# Substitutions in a nanobody modelled against a plasmid stabilization protein

The starting design is a 125-residue nanobody set against a plasmid stabilization system protein from Cyanophyceae, or possibly one domain of it. All structures and outcomes here come from a structure prediction model, not from measurement, and real binding may differ.

Target sequence: MGTYSFSDAALADLETISVSLSEINPDLAIRFFEKVRDKCRQFAQFPNMGKNYSHIKTNLRGLIVENHIIFYFPRPDGIDIVRIINGYRDLESLNI

Starting nanobody: QVQLQESGGGLVQPGGSLRLSCAASGLIYLIADVGWFRQAPGKEREFVAMIDYRGGTTDYADSVKGRFTISRDNGKNTVYLQMDSLKPEDTAVYYCAADVNGRLPAELESAYHSWGQGTQVTVSS

This is the structural model for those sequences.
């Protein structure tokens, strides 16, 4: 089965998002985390399924959970998640 | 990042019980799998037990099956290791560890990116 990993930056992104969601409703943060893990597991089985973002960085792909883009690099045996960004931001200004 | 703190260690007679706790900080603990490892003096650290982030999947080293039970309470960000029927060979420092990545098998030390400082368990008459 394919595997996934979160970079330190992606973990920091997750913590920031969870604080914001918890201020609205703690259950939103929990549900978001569950969806993130479920999608990452799914895309780890099919690493090239995500949208192509190679114009931002070579080989970069993305998948969507709610209003966020999970940016990752595919591997033959899974994915490496590098950032988790609100989809309404200017993506060209991101440090990936 | 996840910071982990073990508690509940101590001195107990053979056949006794202890309950270890692994308390975590940070909300990303809610998506972390947690493992317990132990290290006896002069020995390599060895796998004891693991529990996945949902609490539905557990695994145990053969030496502790039927005696130890791992559980988690995500409302308190805490994982527990109930240790029953303790034996002198269970004497060790017990460490909890967290893995958010799911990249490696759970019994490998290298699978875990965050570690607690350890709690001493001594089984002696």
């Amino acid at each position: 089965m394919g595997t996934y990993s979160f970079s330190d930056a992606a973990l920091a992104d997750l913590e920031t998002i969870s604080v914001s969601l918890s201020e609205i409703n703690p259950d939103l943060a929990i549900r978001f985390f569950e969806k993130v893990r479920d999608k990452c597991r799914q895309f780890a089985q099919f690493p090239n399924m995500g949208k192509n973002y190679s114009h931002i960085k070579t080989n970069l792909r993305g998948l969507i959970v709610e209003n966020h883009i999970i940016f990752y690099f595919p591997r033959p045996d899974g994915i490496d998640i590098v950032r988790i960004i609100n989809g309404y931001r200017d993506l060209e200004s991101l440090n990936i | 990042q996840v910071q982990l703190q073990e508690s509940g260690g101590g001195l107990v007679q053979p056949g006794g019980s202890l309950r270890l706790s692994c308390a975590a900080s940070g909300l990303i603990y809610l998506i972390a799998d947690v493992g317990w490892f132990r290290q006896a003096p002069g020995k390599e650290r060895e796998f004891v037990a693991m529990i996945d982030y949902r609490g539905g999947t557990t695994d145990y080293a053969d030496s502790v099956k039927g005696r130890f039970t791992i559980s988690r309470d995500n409302g308190k960000n805490t994982v527990y290791l109930q240790m029953d029927s303790l034996k002198p060979e269970d004497t060790a420092v017990y460490y909890c560890a967290a893995d958010v990545n799911g990249r490696l098998p759970a019994e490998l030390e290298s699978a875990y990116h965050s570690w607690g400082q350890g709690t001493q368990v001594t089984v002696s008459s």

Numbering runs sequentially along each chain, without an antibody scheme, and substitutions are always in the nanobody.

All three binding loops meet the target. In CDR1, Leu27, Ile28 and Ile31 lie against a helical surface that includes target Leu11, Leu14, Glu15 and Phe33, while Asp33 forms a salt bridge with target Arg37. In CDR2, Tyr53 rests against that arginine and Arg54 pairs with target Asp38. CDR3 reaches a target strand, where Val100 contacts Phe6 and Asn101 hydrogen-bonds to its backbone.

## Gly26Asn + Gly102Ile

Gly26 in CDR1 only grazes target Glu15, as Gly102 in CDR3 does target Thr3 and Tyr4. Looking at this pair, the predicted binding verdict is neutral, and the starting design stays.

Asn26 leans on target Glu15, and Ile102 lies against target Tyr4 with a hydrogen bond between their backbones. Losses elsewhere, including Ile28's backbone bond to target Glu15, may cancel these gains.

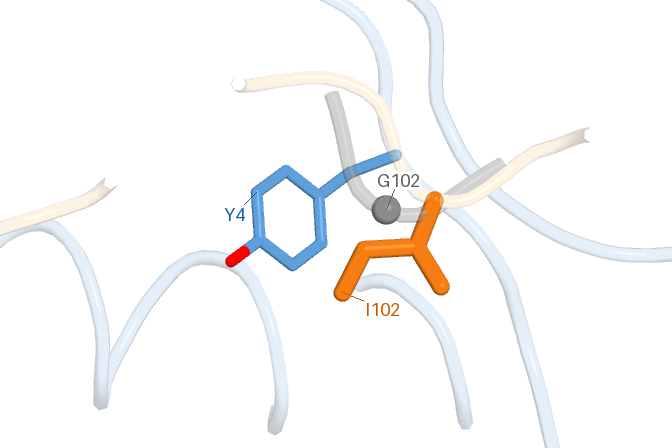
Gly102Ile beside target Tyr4, with the old side chain gray, the new one orange and target residues blue, as in all close-ups. Here and below, any dashes link polar atoms that lie close in one sampled model; a bond that most other predictions lack is treated as absent in the text.

## Gly102Glu + Glu107Arg

Gly102 again starts at the edge of the target strand, and Glu107, also in CDR3, has no steady contact. Following these substitutions, the complex shows improved predicted binding, and both are carried forward.

Glu102 makes the same contacts with target Tyr4 as isoleucine, but adds salt bridges to target Arg37 and Arg41. Arg107 makes no lasting contact. Charge pairing is the likely benefit, though neither substitution is tried alone.

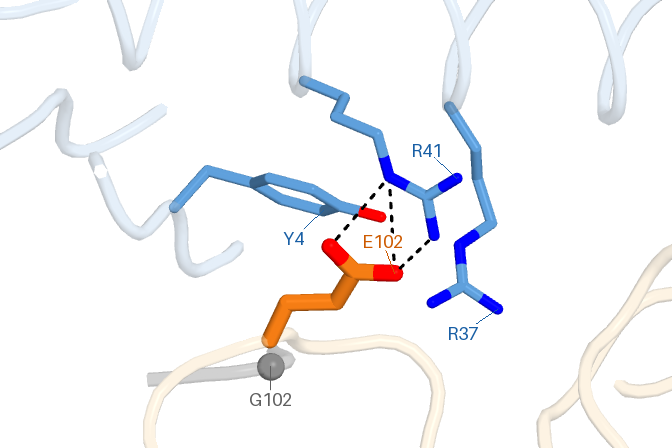
Gly102Glu with target Tyr4, Arg37 and Arg41.

## Asn101Gly + Arg103Lys

Asn101 touches target Ser5 and bonds to the backbone of target Phe6. Arg103 also touches Ser5, and pairs with target Asp80 while close to the like-charged target Arg75. This variant's predicted affinity is lower than that of the best design so far, so it is dropped.

The model cannot place it reliably. Glycine removes the asparagine's amide and may loosen CDR3, but the lysine could also contribute.

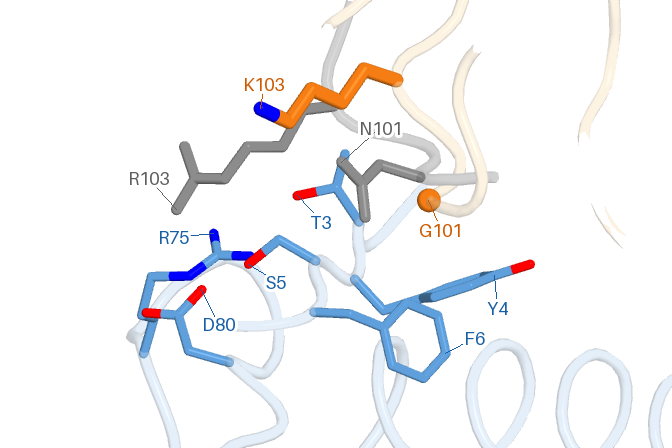
Asn101Gly and Arg103Lys with target Thr3, Tyr4, Ser5, Phe6, Arg75 and Asp80.

## Tyr53Asp + Asn101Trp

Tyr53 lies against target Arg37 and Arg41 and hydrogen-bonds to target Asp38, while Asn101 holds the strand. The predicted verdict is strongly unfavorable, and neither substitution is kept.

No dependable binding arrangement emerges. Aspartate would put negative charge near target Asp38, and tryptophan may be too bulky beside the strand.

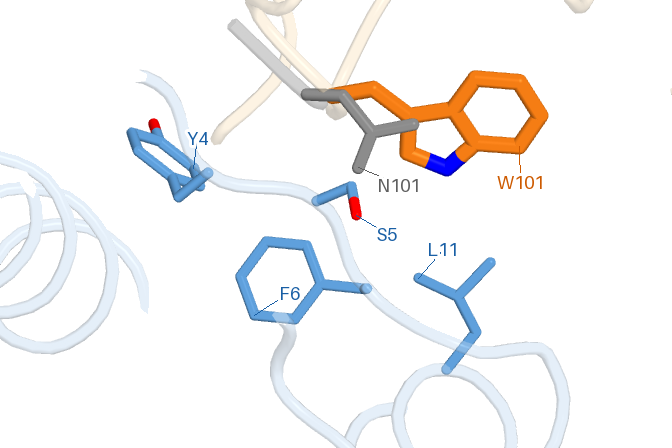
Asn101Trp, laid onto the earlier design's pose, with target Tyr4, Ser5, Phe6 and Leu11.

## Ala32Pro + Asp33Glu

In CDR1, Ala32 brushes target Arg37 and Asp33 forms a salt bridge with it. The resulting complex shows impaired predicted binding, and the pair is set aside.

Pro32 still only brushes the arginine, and Glu33 loses the bridge, perhaps because its extra carbon misplaces the charge. The loop's contacts also shift, with Tyr29 gaining target Ser22 and Ala29, and Ile31 losing target Phe33.

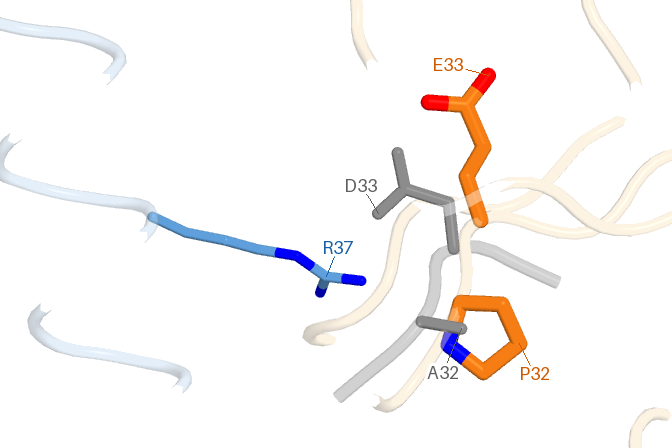
Ala32Pro and Asp33Glu beside target Arg37.

## Leu27Gln + Asp99Val

Leu27 rests against target Ser18, and Asp99 in CDR3 has only marginal contact with target Arg37. Predicted affinity is far lower, so the best design so far stands.

The nanobody's position becomes uncertain. Valine removes a negative charge near the arginine and might disturb CDR3, but its effect cannot be separated from the glutamine's.

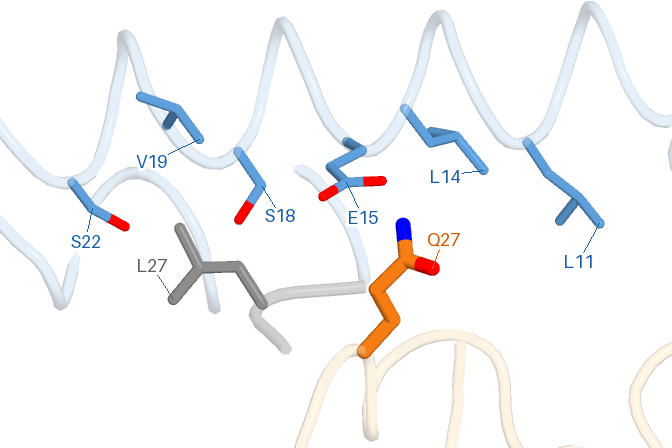
Leu27Gln with target Leu11, Leu14, Glu15, Ser18, Val19 and Ser22.

## Ala32Pro

Ala32, with its light touch on target Arg37, now changes alone. The predicted binding verdict is strongly favorable, and Pro32 is carried forward.

Proline itself adds no contact. Instead, Leu27 gains target Glu15 and Tyr29 gains target Ser18 and Ser22, while some neighboring contacts lapse. Proline restricts backbone rotation and may hold CDR1 in a shape that suits the helices. This result also points to Asp33Glu as the liability in the earlier pair.

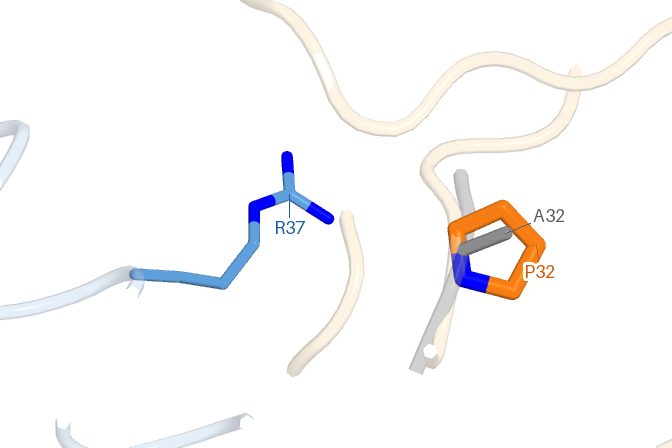
Ala32Pro beside target Arg37.

## Arg103Lys

In the best design so far, Arg103 only skims target Thr3, Tyr4 and Ser5. With lysine, the complex shows essentially unchanged predicted binding, and arginine stays.

Lys103 keeps the charge and similarly faint contacts, also grazing target Asp80. That casts suspicion on Asn101Gly in the earlier pair, although Arg103 was more engaged in that background.

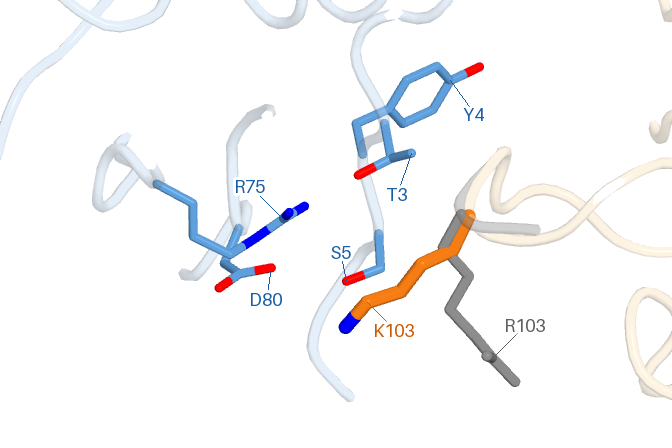
Arg103Lys with target Thr3, Tyr4, Ser5, Arg75 and Asp80.

## Leu30Met + Asp33Glu

Leu30 in CDR1 nestles against target Leu14 and Phe33, and Asp33 pairs with target Arg37. This variant's predicted affinity is far lower, and it is discarded.

The model finds no convincing fit. Glu33 is already suspect, so this says little about whether flexible methionine suits the hydrophobic patch.

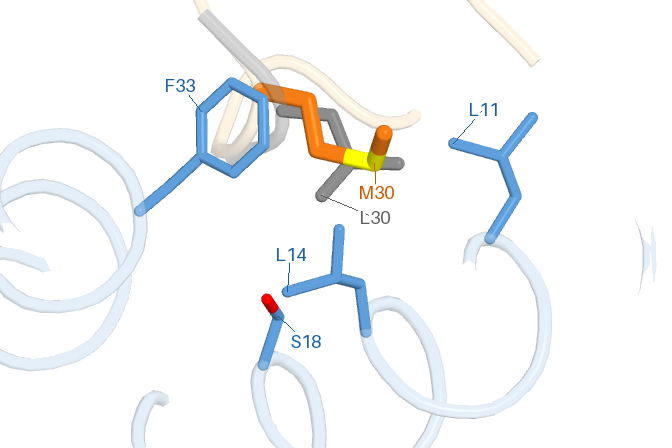
Leu30Met with target Leu11, Leu14, Ser18 and Phe33.

## Glu102Gly + Leu104Tyr

Glu102 engages target Tyr4, Arg37 and Arg41, whereas Leu104 in CDR3 has no steady partner. Here the predicted verdict is unfavorable, and both original residues stay.

Gly102 keeps the backbone bond to target Tyr4 but loses the packing and both salt bridges. Tyr104 finds no partner. This supports a role for the glutamate side chain, though the tyrosine could act indirectly.

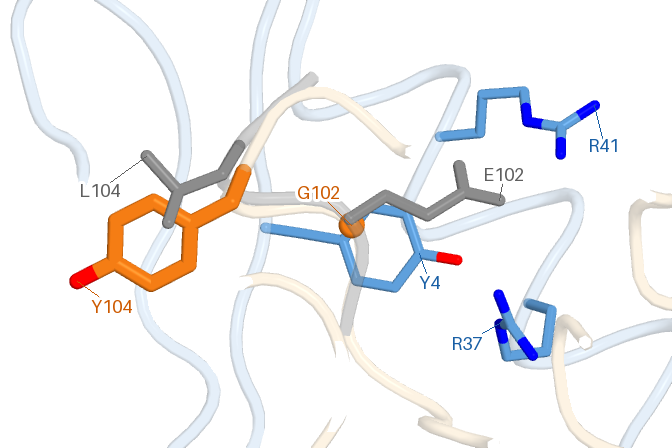
Glu102Gly and Leu104Tyr with target Tyr4, Arg37 and Arg41.

## Ile31Val + Val100Met

Ile31 contacts target Ile30 and Phe33, and Val100 contacts target Phe6 and Phe33. Both make backbone hydrogen bonds to target Arg37. Following the substitutions, predicted binding is impaired, so neither is kept.

The hydrogen bonds survive, but the shorter Val31 loses target Ile30, and Met100 trades target Phe6 for Leu11. Arg103 also comes near the like-charged target Arg75. The hydrophobic surface probably selects for shape as well as greasiness.

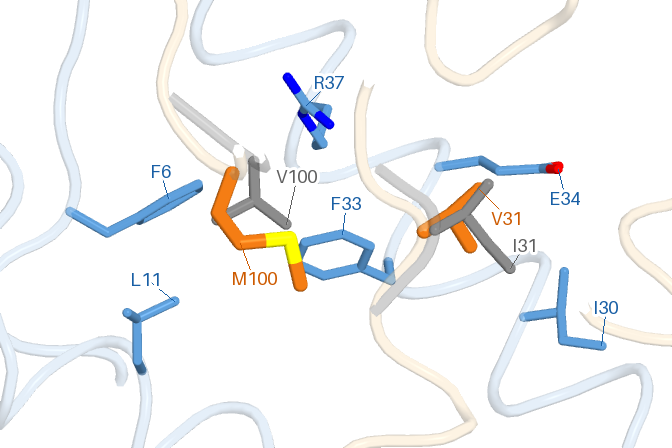
Ile31Val and Val100Met with target Phe6, Leu11, Ile30, Phe33, Glu34 and Arg37.

## Leu27His + Thr57Ser

Leu27 lies against target Glu15, while Thr57 in CDR2 makes no stable contact. This variant's predicted affinity is higher, and both substitutions are carried forward.

His27 keeps the packing and adds a hydrogen bond to the glutamate, which leucine's side chain cannot offer. Ser57 has no regular partner, so histidine is the likelier contributor, though it is not tested alone.

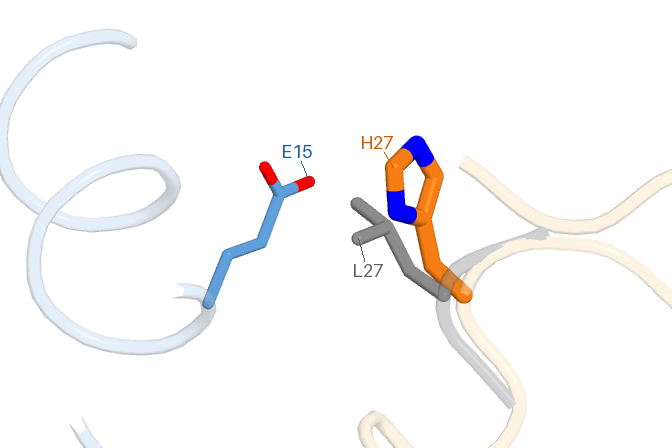
Leu27His beside target Glu15.

## Asp52Thr + Arg103Tyr

Asp52 in CDR2 forms a salt bridge with target Arg41, and Arg103 lightly touches the strand. The predicted verdict is strongly unfavorable, leaving the best design so far unchanged.

No reliable placement is found. Threonine cannot supply the charge that pairs with target Arg41, and a tyrosine ring might crowd the strand; either could matter.

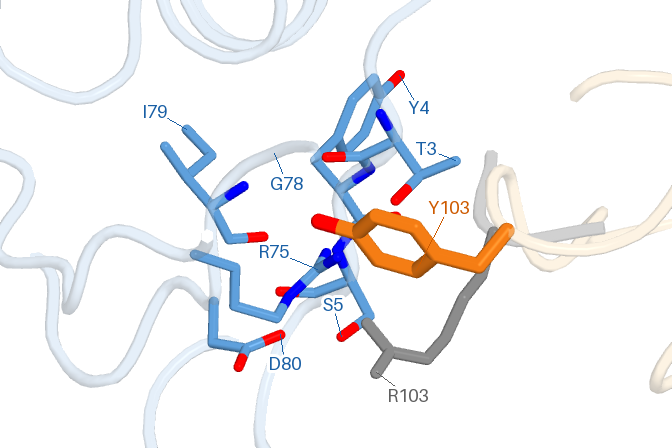
Arg103Tyr, laid onto the earlier design's pose, with target Thr3, Tyr4, Ser5, Arg75, Gly78, Ile79 and Asp80.

## Val100Asp

Val100 sits against target Phe6 and Phe33, its backbone bonded to target Arg37. With aspartate, the complex shows severely impaired predicted binding, and valine stays.

Asp100 loses that packing and bond, only skirting target Tyr4, Phe6 and Arg37. CDR1 contacts shift too, and His27 loses its hydrogen bond to target Glu15. A charge is probably costly among these aromatic rings, even with an arginine nearby.

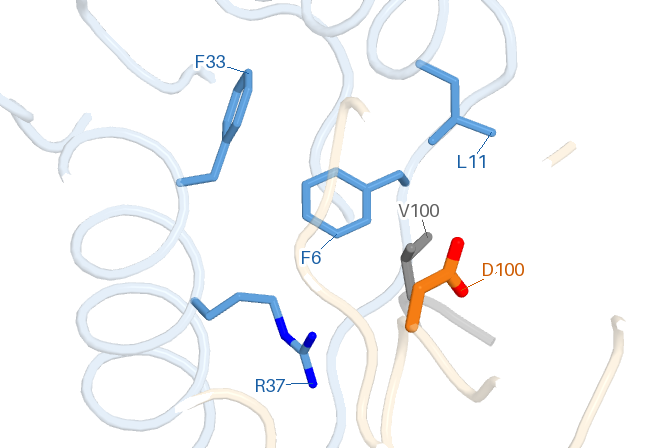
Val100Asp with target Phe6, Leu11, Phe33 and Arg37.

## Arg54Tyr

Arg54 lies along target Glu34 and forms salt bridges with it and target Asp38. The tyrosine variant has far lower predicted affinity and is not kept.

Tyr54 touches both acids and hydrogen-bonds to Asp38, but the salt bridges are gone, and Val100 loses target Phe6. A neutral ring appears a poor replacement for positive charge between two carboxylates.

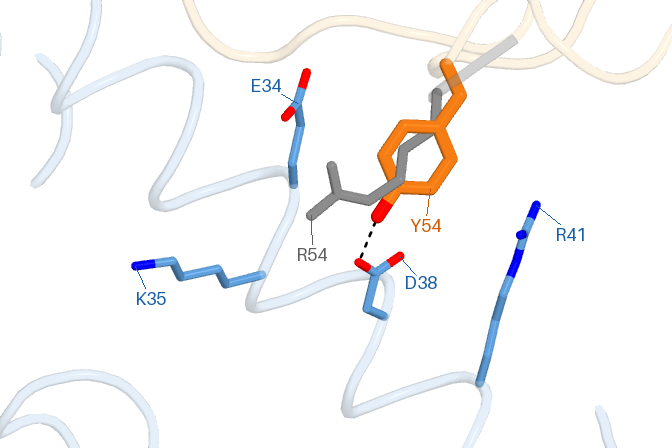
Arg54Tyr with target Glu34, Lys35, Asp38 and Arg41.

## Asp33Glu + Tyr53Gly

Asp33 pairs with target Arg37. Tyr53 spans target Glu34, Arg37, Asp38 and Arg41, hydrogen-bonding to both the side chain and backbone of Asp38. The predicted verdict is strongly unfavorable, and the pair is dropped.

The model cannot dock this variant with confidence. Glycine removes a broad contact surface, probably compounding the trouble with Glu33.

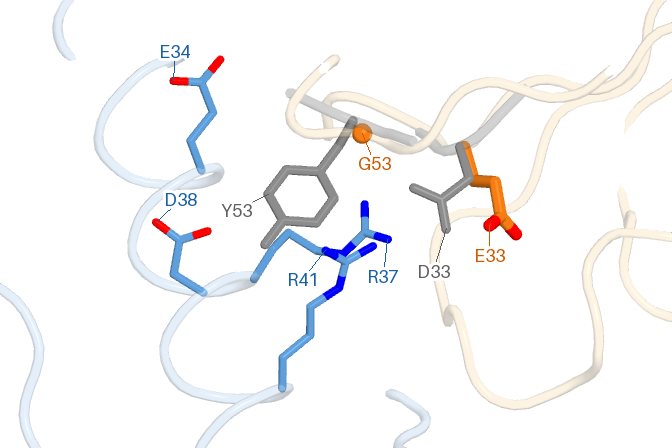
Asp33Glu and Tyr53Gly, laid onto the earlier design's pose, with target Glu34, Arg37, Asp38 and Arg41.

## Asp33Met + Tyr53Phe

The same residues change, again starting from Asp33's salt bridge to target Arg37 and Tyr53's hydrogen bonds to target Asp38. Predicted binding is severely impaired, and neither substitution is kept.

The complex is again poorly defined. Methionine lacks the charge, and phenylalanine keeps the ring but lacks the hydroxyl. Both losses may count, but their shares are unknown.

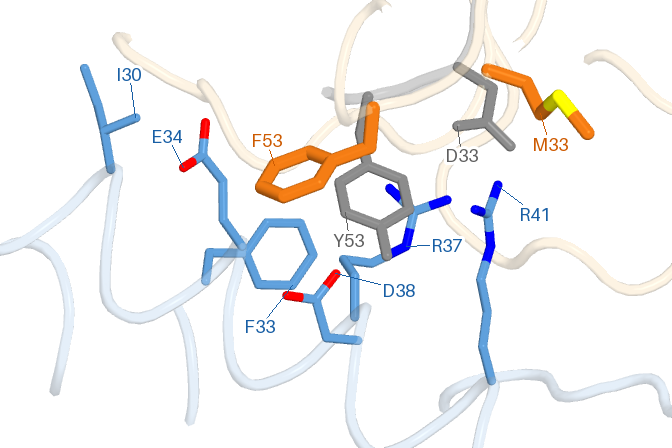
Asp33Met and Tyr53Phe, laid onto the earlier design's pose, with target Ile30, Phe33, Glu34, Arg37, Asp38 and Arg41.

## The final design

The best design overall carries Leu27His + Ala32Pro + Thr57Ser + Gly102Glu + Glu107Arg. It is predicted to bind far better than the start, with a confidently modelled interface.

Final nanobody: QVQLQESGGGLVQPGGSLRLSCAASGHIYLIPDVGWFRQAPGKEREFVAMIDYRGGSTDYADSVKGRFTISRDNGKNTVYLQMDSLKPEDTAVYYCAADVNERLPARLESAYHSWGQGTQVTVSS

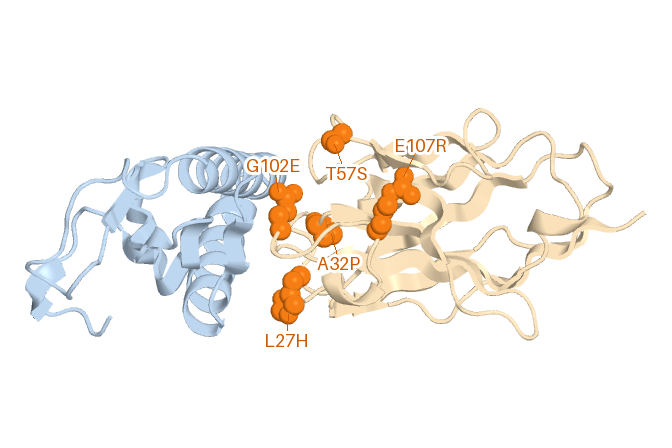
The whole final complex, with the target pale blue, the nanobody pale orange and side chains that differ from the start as orange spheres.

## What this target wants from a binder

The predictions favor matched charges along the target helix bearing Arg37. The nanobody's Asp33 pairs with target Arg37, Asp52 with target Arg41, and Glu102 with both, while Arg54 answers target Glu34 and Asp38. Tyr53 spans this stretch with a ring and a hydrogen-bonding hydroxyl.

Beside these charges, the predictions favor well-fitted hydrophobic side chains. The nanobody's Leu30, Ile31 and Val100 cover target Phe6, Leu14, Ile30 and Phe33. In CDR1, Pro32 appears to shape the loop, Tyr29 lies along target Ser18 to Ala29, and His27 offers a hydrogen bond to target Glu15. In CDR3, Asn101 and the backbone of Glu102 bond to the target strand.

The clearest things to avoid in the nanobody are a negative charge at 100, trading away the positive charge at 54, and lengthening Asp33 to glutamate. Replacing Asp52, Tyr53 or Asn101 also looks risky, though that evidence comes only from paired substitutions.